The starting design was a 123-residue nanobody modelled against ribosomal RNA large subunit methyltransferase H from Bacillota. All structures and binding outcomes described here were computed, not measured.

Target sequence: MHINILAVGKLKEKYWTESQNEYLKRLRAYAKCEVKEVVDERFAPSVMSREIEQVKNREGKRLQSLIDETSYLIALDCRGKMLESEEFAGMLKNLALTGKSNVSFIIGGSLGLSGELLSRADFLLSFSRFTFPHQLMRVILLEQIFRSFKIIKNEPYHR

Starting nanobody: EVQVVESGGGLVQPGGSLRLSCAASGFTFNPEYAQMAWYRQAPGNQHERVAIIHPEDVTAYPDSVKGRFTISRDNAKNTGYLQMNSLKSEDTAVYYCARIGGYEVAYRVEKYWGQGTQVTVSS

Computed backbone of the complex, before any changes:
């Protein structure tokens, strides 16, 4: 299974980078997992709604250039469907069993994903009704993917 | 057997409106997990997704139709809709409805398509 994580912006703290690298290390036993980053847009704290859409659109175009047309595309969006860990593991297993073994996750910047990308996505995923920093969301995603493989393989980790 | 039937197409002048319908039968899709999308194909072009409704009724549109098209569904009638306003000649295509997902879980990737309905925008 090939898993791509496409994210806006770099990880700005060593603890985020170390966490990402640890999960990527653990995931090598289960999948080819890659993280690809695009440059985020800067904007003023008083950004207007028109400028918000422009920022999202510019970031979105950068993400689109990295998306494999054959991949099953999952967008992280706070309005998306929340899943239990077993349901998420079941999704990944079913995608593999049905020949959708190339899966891409997209994580927007602080203003979110463009409408164009949301319309392209095959599934919208939410972790919680809580708002999280997008750098933390990347780490949470990696942990849940790892947990999913532990569940799929029936290995000790998930309770 | 699952059947999907699109209807509501026709000939309309530029600036006009149409409402497409997508009736499904054979299965009742679980609304907590089911997705629905509208695609179109003009002669010589690839299929283009023009609207999608995700679980939790989150709708999304490409820039080409954003603000002009509205997707909706009536889960009680197992029917979806595409309201198309301010139609342009480039909207001329065969429109297809895809019902996505199984009746038990949201992440089944099975798609059910109809035969399509023709929309022609011409003066």
């Amino acid at each position: 299974m090939h898993i791509n994580i496409l994210a806006v912006g770099k990880l700005k703290e060593k603890y985020w980078t170390e966490s990402q690298n640890e999960y990527l290390k653990r995931l090598r036993a289960y999948a080819k997992c890659e993280v690809k980053e695009v440059v985020d847009e800067r904007f003023a704290p008083s950004v207007m709604s028109r400028e918000i859409e422009q920022v999202k659109n510019r970031e979105g175009k950068r993400l689109q250039s990295l998306i494999d047309e054959t991949s099953y595309l999952i967008a992280l969006d706070c309005r998306g469907k929340m899943l239990e860990s077993e349901e998420f593991a079941g999704m990944l297993k079913n995608l593999a069993l049905t020949g959708k073994s190339n899966v891409s996750f997209i994580i927007g910047g602080s203003l979110g994903l463009s409408g164009e990308l949301l319309s392209r996505a095959d599934f919208l995923l939410s972790f919680s009704r809580f708002t999280f920093p997008h750098q933390l969301m990347r780490v949470i995603l990696l942990e849940q993917i790892f947990r999913s493989f532990k569940i799929i393989k029936n290995e000790p980790y998930h309770r | 057997e699952v059947q999907v039937v699109e209807s509501g197409g026709g000939l309309v002048q530029p600036g006009g409106s149409l409402r497409l319908s997508c009736a499904a039968s054979g299965f009742t899709f679980n609304p907590e997990y089911a997705q629905m999308a509208w695609y179109r194909q003009a002669p010589g072009n690839q299929h283009e997704r023009v609207a999608i409704i995700h679980p939790e009724d989150v709708t999304a549109y490409p820039d080409s139709v954003k603000g002009r098209f509205t997707i909706s569904r009536d889960n009680a009638k197992n029917t979806g809709y595409l309201q198309m306003n301010s139609l342009k000649s480039e909207d001329t295509a065969v429109y297809y409805c895809a019902r996505i997902g199984g009746y038990e879980v949201a992440y089944r990737v099975e798609k059910y398509w109809g035969q399509g309905t023709q929309v022609t925008v011409s003066s």

Residues are numbered sequentially along each chain, without an antibody scheme. The binder's CDR2 lay across target residues Leu118 to Leu124, with binder His54 packed against several of them, and binder Glu56 formed a salt bridge to target Lys81. The binder's framework Arg49 paired with target Asp122 and, like binder Gln35, hydrogen-bonded to the target backbone. In CDR3, Tyr107 rested on target Glu87, Gly90 and Met91, and Val109 on target Tyr72 and Thr98. This design was the first baseline, the running best from which each variant was made and against which it was judged.

## Variant 1: Tyr61Phe

Once Tyr61Phe was introduced into CDR2, the predicted interaction persisted essentially unaltered. Both rings only grazed target Gly115, Glu116 and Ser119, suggesting that the tyrosine hydroxyl contributed little. The baseline kept Tyr61.

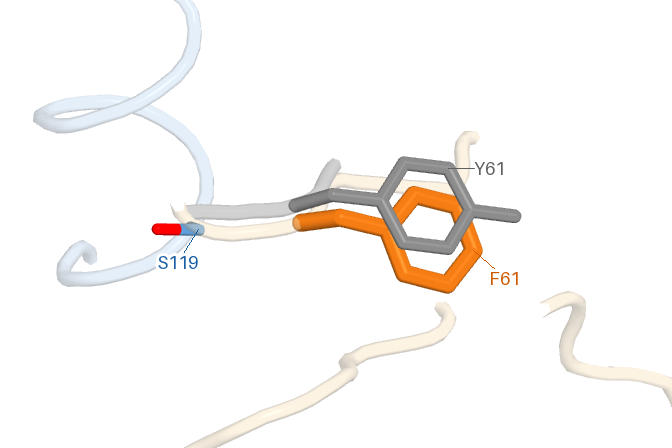
Tyr61Phe beside target Ser119, with the old side chain in gray, the new one in orange and the target in blue. In every panel, a dashed line is a polar contact in that particular model; the text counts only contacts that most of the models share.

## Variant 2: His54Thr and Arg108Gln

His54Thr in CDR2 with Arg108Gln in CDR3 was a large loss for predicted binding. His54 had hydrogen-bonded to the backbone of target Leu118 and packed against Ala121, Phe123 and Leu124, whereas binder Arg108 had only brushed target Asn94. The variant could not be placed reliably and was dropped. Removing the ring was the likelier cause, although neither replacement was tested alone.

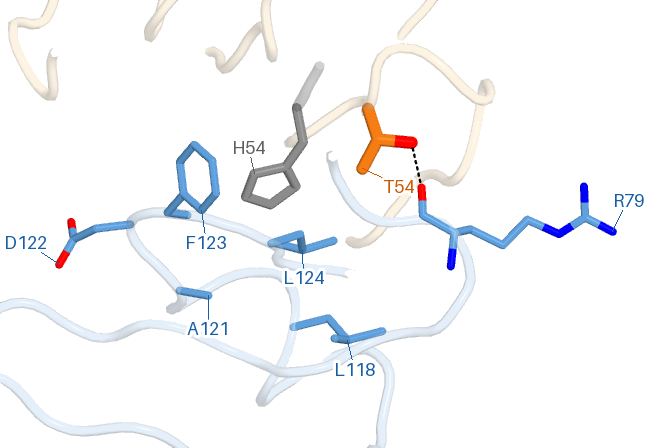
His54Thr among target Arg79, Leu118 and Ala121 to Leu124.

## Variant 3: Val105Pro and Tyr107Asp

Val105Pro and Tyr107Asp were assessed together in CDR3. Predicted verdict: a gain. Val105 had made no lasting contact, and Pro105 lightly touched target Asn94. Asp107 gave up the tyrosine's packing on target Glu87, Gly90 and Met91, merely skimming Asn94 and Thr98.

Elsewhere in the loop, the backbones of Gly101 and Gly102 gained hydrogen bonds to target Tyr72 and Asn94, respectively, and binder Tyr103 settled against target Leu83. Proline restricts the backbone and aspartate favors solvent, so either might have encouraged a better loop arrangement. Both entered the baseline.

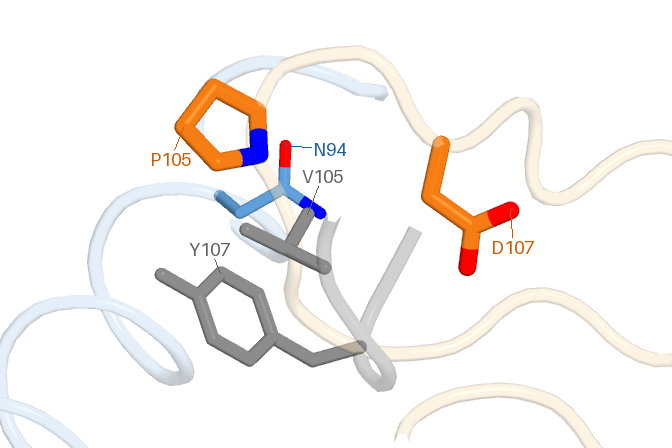
Val105Pro and Tyr107Asp with target Asn94, the old binder superimposed on the new pose.

## Variant 4: His54Tyr

Once His54Tyr was introduced, the modelled interaction weakened. Tyrosine kept the hydrogen bond to target Leu118 and the packing on Phe123 and Leu124, but hydrogen-bonded to the backbone of Ala121 instead of packing against it. Binder Gly102 also lost its bond to target Asn94. The longer, hydroxyl-tipped side chain may have fitted less comfortably despite its added hydrogen bond. His54 stayed.

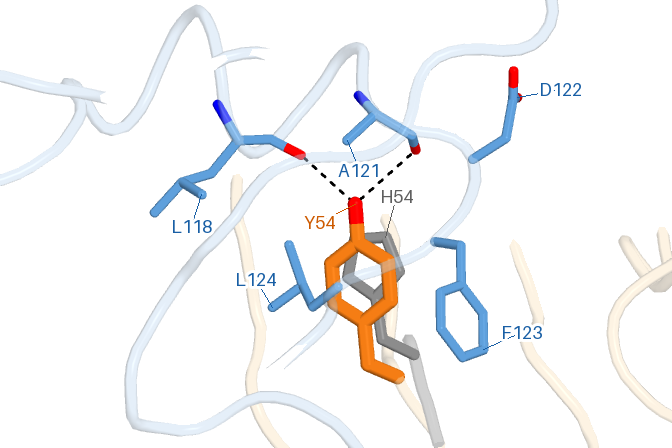
His54Tyr beside target Leu118 and Ala121 to Leu124.

## Variant 5: Tyr61Arg and Gly101Arg

Tyr61Arg with Gly101Arg was a loss for predicted binding. Arg61 remained peripheral, near target Gly115 and Ser119. In CDR3, Arg101 kept the backbone bond to target Tyr72 and added packing on Thr98, but binder Gly102 and Val109 lost contacts with target Asn94 and Lys100, respectively. A bulky residue in place of glycine may have disturbed the loop, though its effect was not isolated. Neither replacement was kept.

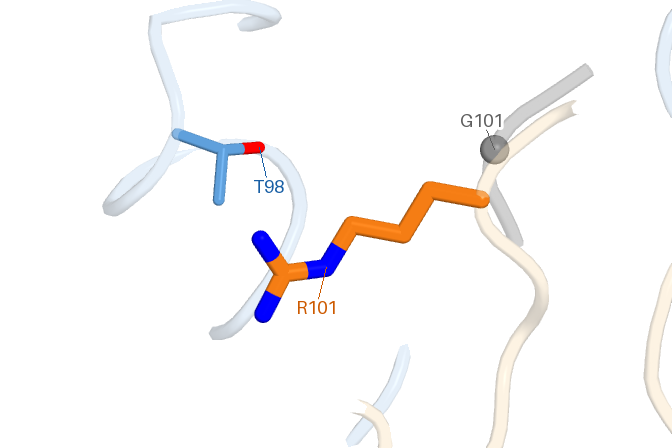
Gly101Arg beside target Thr98.

## Variant 6: Tyr103Phe and Glu104Pro

For Tyr103Phe and Glu104Pro in CDR3, the computed verdict was neutral. Phe103 retained packing on target Leu83, Met91 and Phe123 and added Glu87. Binder Pro104 only brushed target Asn94, which lost its hydrogen bonds to the binder backbone at positions 102 and 104. These changes may have cancelled out, or each may have mattered little. The baseline stood.

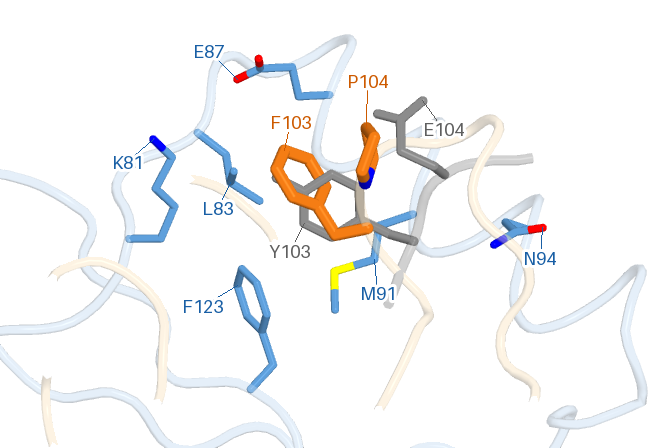
Tyr103Phe and Glu104Pro near target Leu83, Glu87, Met91, Asn94 and Phe123.

## Variant 7: Pro55Met and Tyr103Met

Once Pro55Met and Tyr103Met were introduced, the predicted interaction strengthened. In CDR2, Met55 kept proline's contact with target Lys81 and also reached Phe123, while binder Glu56 gained packing on that lysine. Binder Met103 held on to target Leu83 and Phe123 but left Met91, and binder Gly102 lost its bond to target Asn94.

Two flexible, nonpolar side chains now met the same target ring, plausibly improving the fit around it. Neither could be credited alone, and both were carried forward.

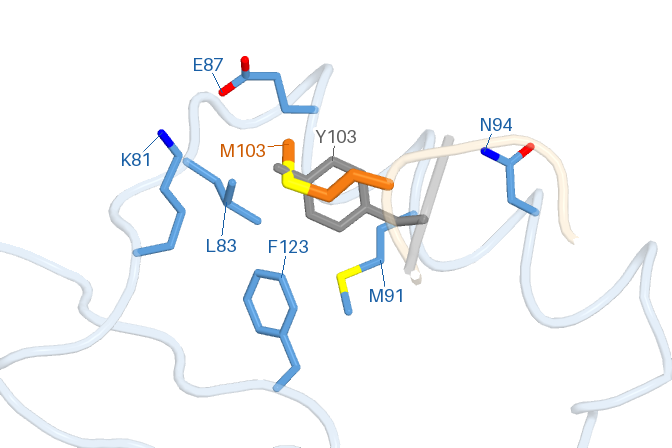
Tyr103Met near target Lys81, Leu83, Met91 and Phe123.

## Variant 8: Ile52Pro and Gly102Met

Ile52Pro in CDR2 with Gly102Met in CDR3 was a severe loss for modelled binding. Ile52 had rested on target Ser119, and Gly102 had lain close to target Tyr72, Met91 and Asn94. No dependable pose emerged. Proline could have distorted CDR2, or methionine could have crowded a space suited to glycine. The pair was discarded.

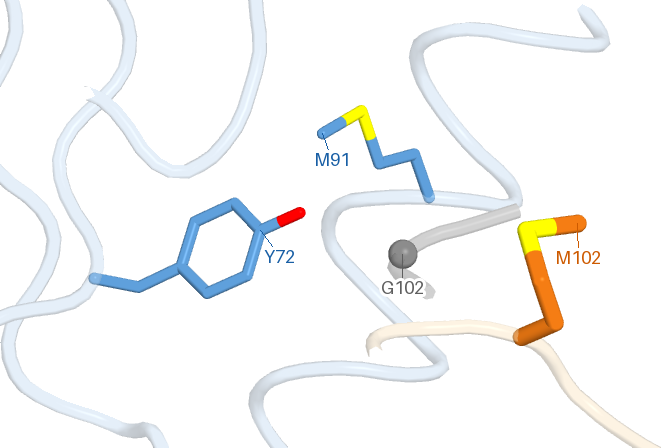
Gly102Met near target Tyr72 and Met91, the variant overlaid on the earlier design's pose.

## Variant 9: Met55Lys

Met55Lys was assessed alone. Predicted verdict: a large loss. Lysine still lay against target Lys81 but no longer against Phe123. Binder His54 lost its hold on target Leu118 and Ala121, and binder Glu56 its packing on target Lys81. A new salt bridge from binder Glu32 to that lysine did not compensate. A positive charge probably suited this spot poorly, between another lysine and a nonpolar ring. Met55 stayed.

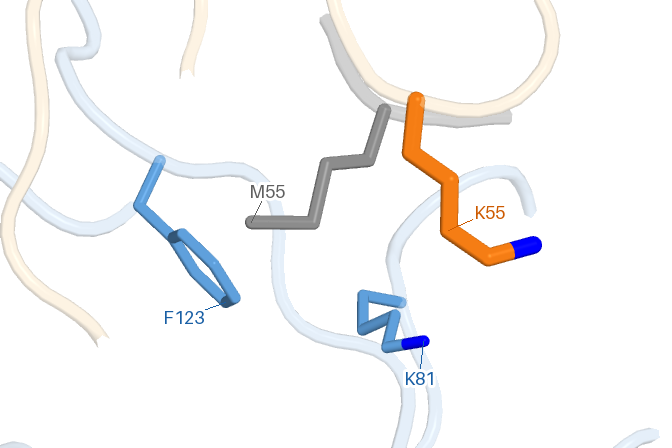
Met55Lys beside target Lys81 and Phe123.

## Variant 10: Glu56Gly and Met103Leu

With Glu56Gly and Met103Leu in place, the computed interaction weakened. Glycine removed the salt bridge and packing with target Lys81, while the branched leucine failed to maintain contact with target Leu83 and Phe123. Binder Ile100 and Gly101 also lost contacts with target Asp122 and Tyr72, respectively. These losses apparently outweighed a new salt bridge from binder Lys66 to target Glu53 and packing of binder Val109 on target Thr98. The baseline was unchanged.

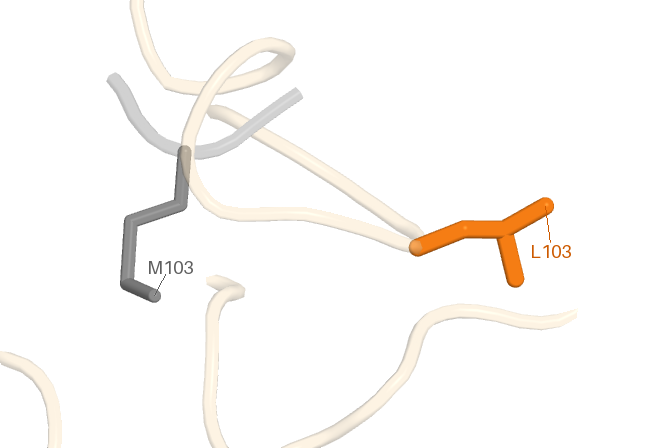
Met103Leu, with the old binder overlaid on the new pose and no target residue near enough to draw.

## Variant 11: His54Phe

His54Phe was a gain for predicted binding. Phenylalanine surrendered the hydrogen bond to target Leu118, kept the packing on Ala121 and Leu124, and added Phe123, which histidine no longer packed against in this baseline. Given tyrosine's poorer showing, the patch seemed to prefer a nonpolar ring without a hydroxyl at its tip. Phe54 joined the baseline.

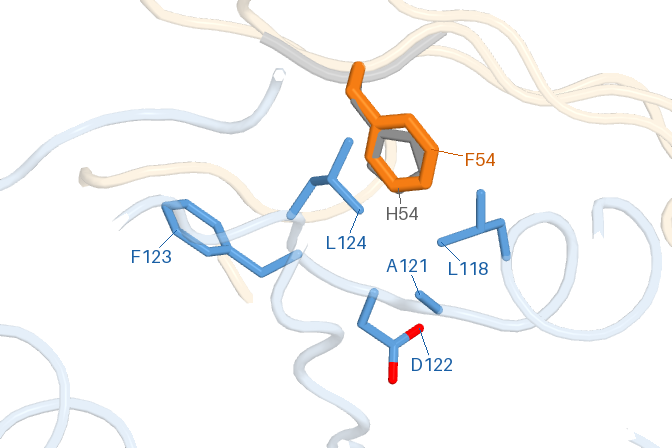
His54Phe beside target Leu118 and Ala121 to Leu124.

## Variant 12: Val58Pro

For Val58Pro in CDR2, the predicted verdict was a loss. Both residues sat against target Arg79 and Leu124, so the contacts did not explain it. Proline lacks a backbone amide hydrogen and may have strained this stretch of the binder. Val58 was retained.

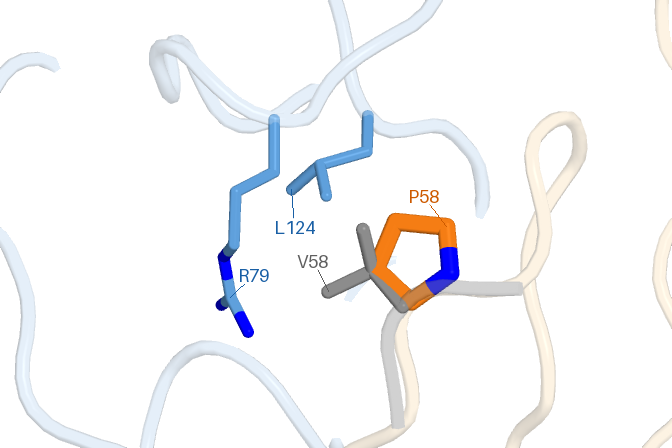
Val58Pro beside target Arg79 and Leu124.

## Variant 13: Val58Pro and Pro105Ile

Once Val58Pro and Pro105Ile were combined, the modelled interaction weakened. Position 58 kept its contacts, but Ile105 lost the packing that Pro105 by then made on target Asn94, and binder Ile100 came away from target Asp122. Since Val58Pro was unfavorable alone, isoleucine's share remained uncertain. Neither was adopted.

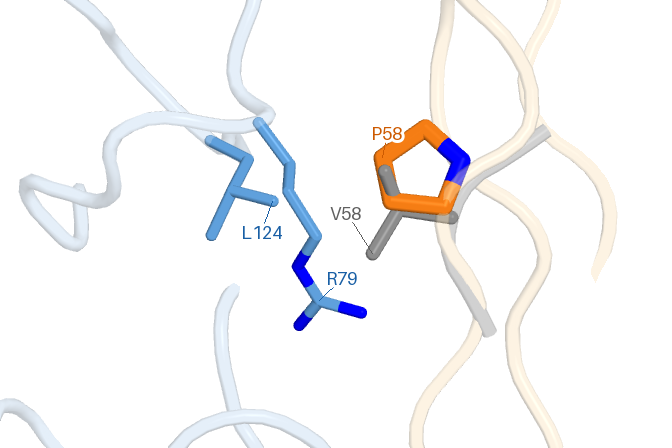
Val58Pro in the paired variant, with target Arg79 and Leu124.

## Variant 14: Phe54Thr and Gly101Phe

Phe54Thr with Gly101Phe was a large loss for computed binding. Threonine removed the ring that had covered target Ala121, Phe123 and Leu124, while phenylalanine added bulk where glycine had just grazed target Tyr72 and Asp122. Either could have been responsible. The variant had no trustworthy pose and was set aside.

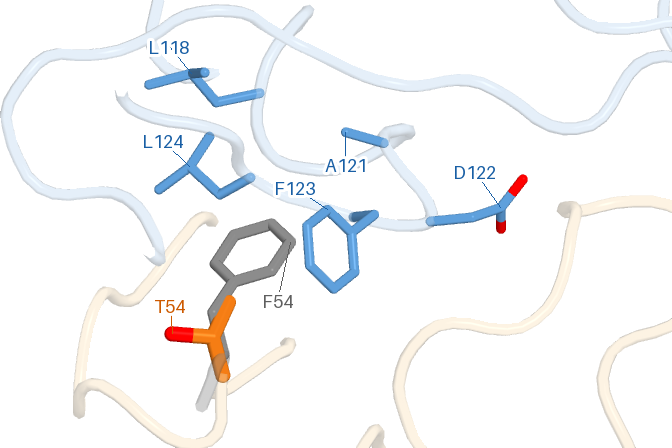
Phe54Thr near target Leu118 and Ala121 to Leu124, the variant overlaid on the earlier design's pose.

## Variant 15: Phe54Val

Phe54Val was assessed by itself. Predicted verdict: a large loss, with no reliable placement on the target. Valine is nonpolar but short and branched, and probably could not span target Ala121, Phe123 and Leu124 as a flat ring did. Hydrophobicity alone therefore seemed insufficient, and Phe54 stayed.

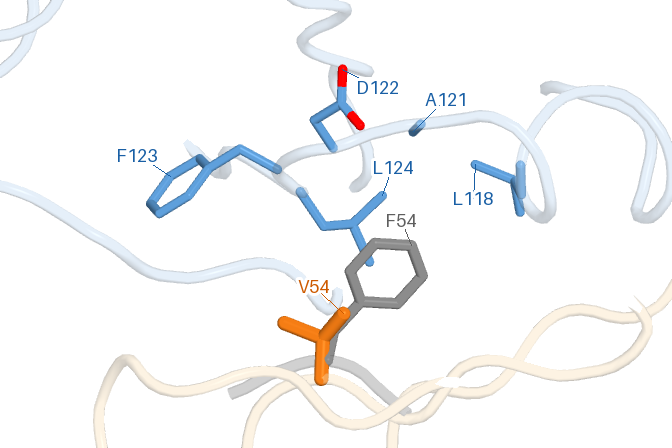
Phe54Val near target Leu118 and Ala121 to Leu124, the variant superimposed on the earlier design's pose.

## Variant 16: Val58Pro and Pro105Val

Once Val58Pro and Pro105Val were introduced, the predicted interaction weakened. Pro58 still met target Arg79 and Leu124, while returning position 105 to valine removed the packing on target Asn94. Val58Pro alone could have accounted for the decline. The baseline held.

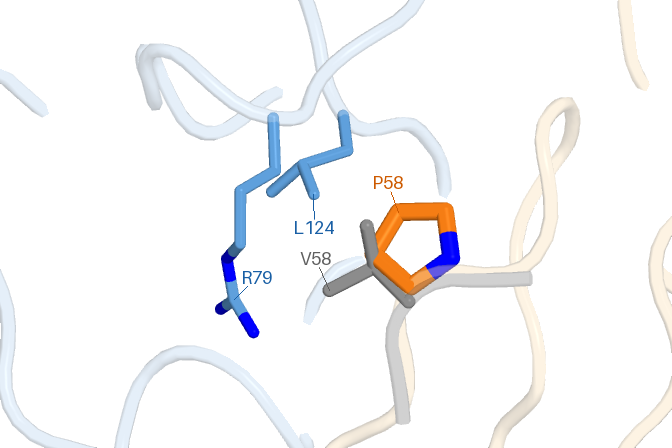
Val58Pro shown against target Arg79 and Leu124.

## Variant 17: Met36Ile and Pro105Ile

Met36Ile in CDR1 with Pro105Ile was a loss for modelled binding. Neither residue at position 36 steadily contacted the target, and this time Ile105 packed against target Asn94 as proline had. The contacts offered no explanation, though altered internal packing or a looser CDR3 was possible. Both were dropped.

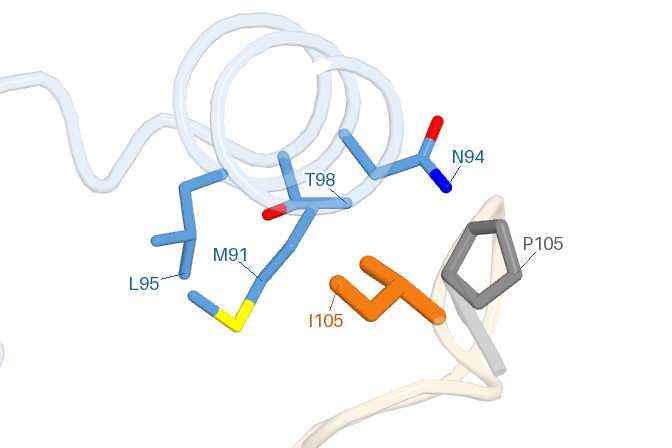
Pro105Ile near target Met91, Asn94, Leu95 and Thr98.

## Variant 18: Tyr61Trp and Ile100Leu

For Tyr61Trp and Ile100Leu, the computed verdict was a loss. Tryptophan, like tyrosine, only skimmed target Gly115, Glu116 and Ser119. In CDR3, Leu100 lost isoleucine's packing on target Asp122, hinting that side-chain branching mattered there, although tryptophan could also have contributed. Neither was kept.

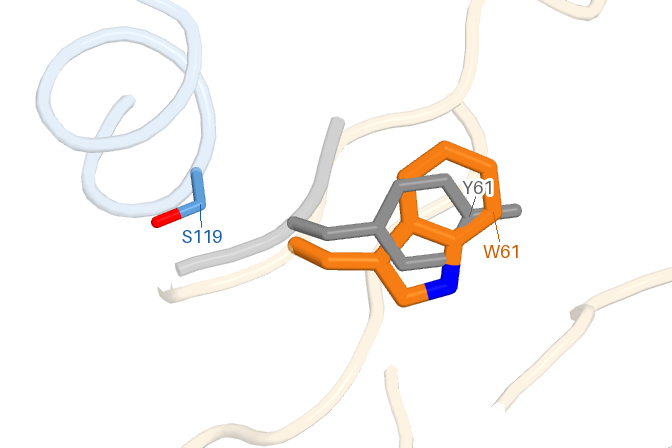
Tyr61Trp beside target Ser119.

## The resulting design

Variant 11 was the best overall, carrying His54Phe, Pro55Met, Tyr103Met, Val105Pro and Tyr107Asp. Its predicted binding was far better than that of the starting design, and its interface was modelled with moderate confidence.

Final nanobody: EVQVVESGGGLVQPGGSLRLSCAASGFTFNPEYAQMAWYRQAPGNQHERVAIIFMEDVTAYPDSVKGRFTISRDNAKNTGYLQMNSLKSEDTAVYYCARIGGMEPADRVEKYWGQGTQVTVSS

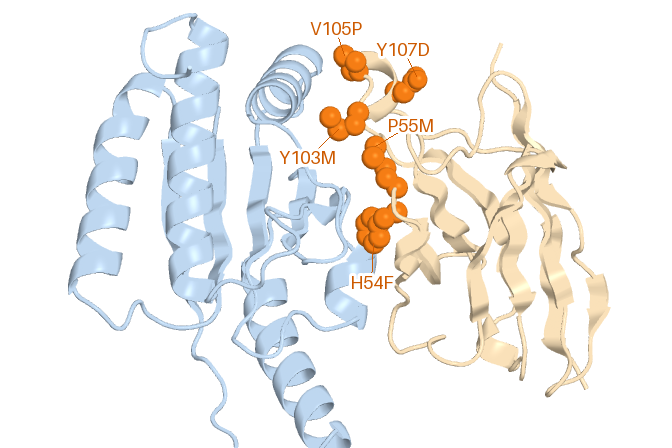
The final complex, with the target in pale blue, the binder in pale orange and side chains that differ from the start as orange spheres.

## What this target wanted

The predictions favored nonpolar packing around target Phe123. The clearest preference was for phenylalanine at binder position 54, reaching target Ala121 and Leu124 as well. Methionines at binder positions 55 and 103, favored as a pair, extended the packing to target Lys81 and Leu83. In CDR3, Pro105 beside target Asn94 was favored jointly with Asp107.

Around this patch, the best model retained salt bridges from binder Arg49 to target Asp122 and from binder Glu56 to target Lys81, along with hydrogen bonds from binder Gln35 and Arg49 to the target backbone. The binder's aliphatic Ile52, Val58, Ala60 and Ile100 supplied further packing.

The predictions argued against valine or tyrosine at binder position 54, lysine at 55 and proline at 58. Threonine at 54, proline at 52, glycine at 56, leucine at 100 or 103, and bulky replacements for Gly101 or Gly102 also appeared in poorer variants, but only alongside another change, so the case for avoiding each was less certain.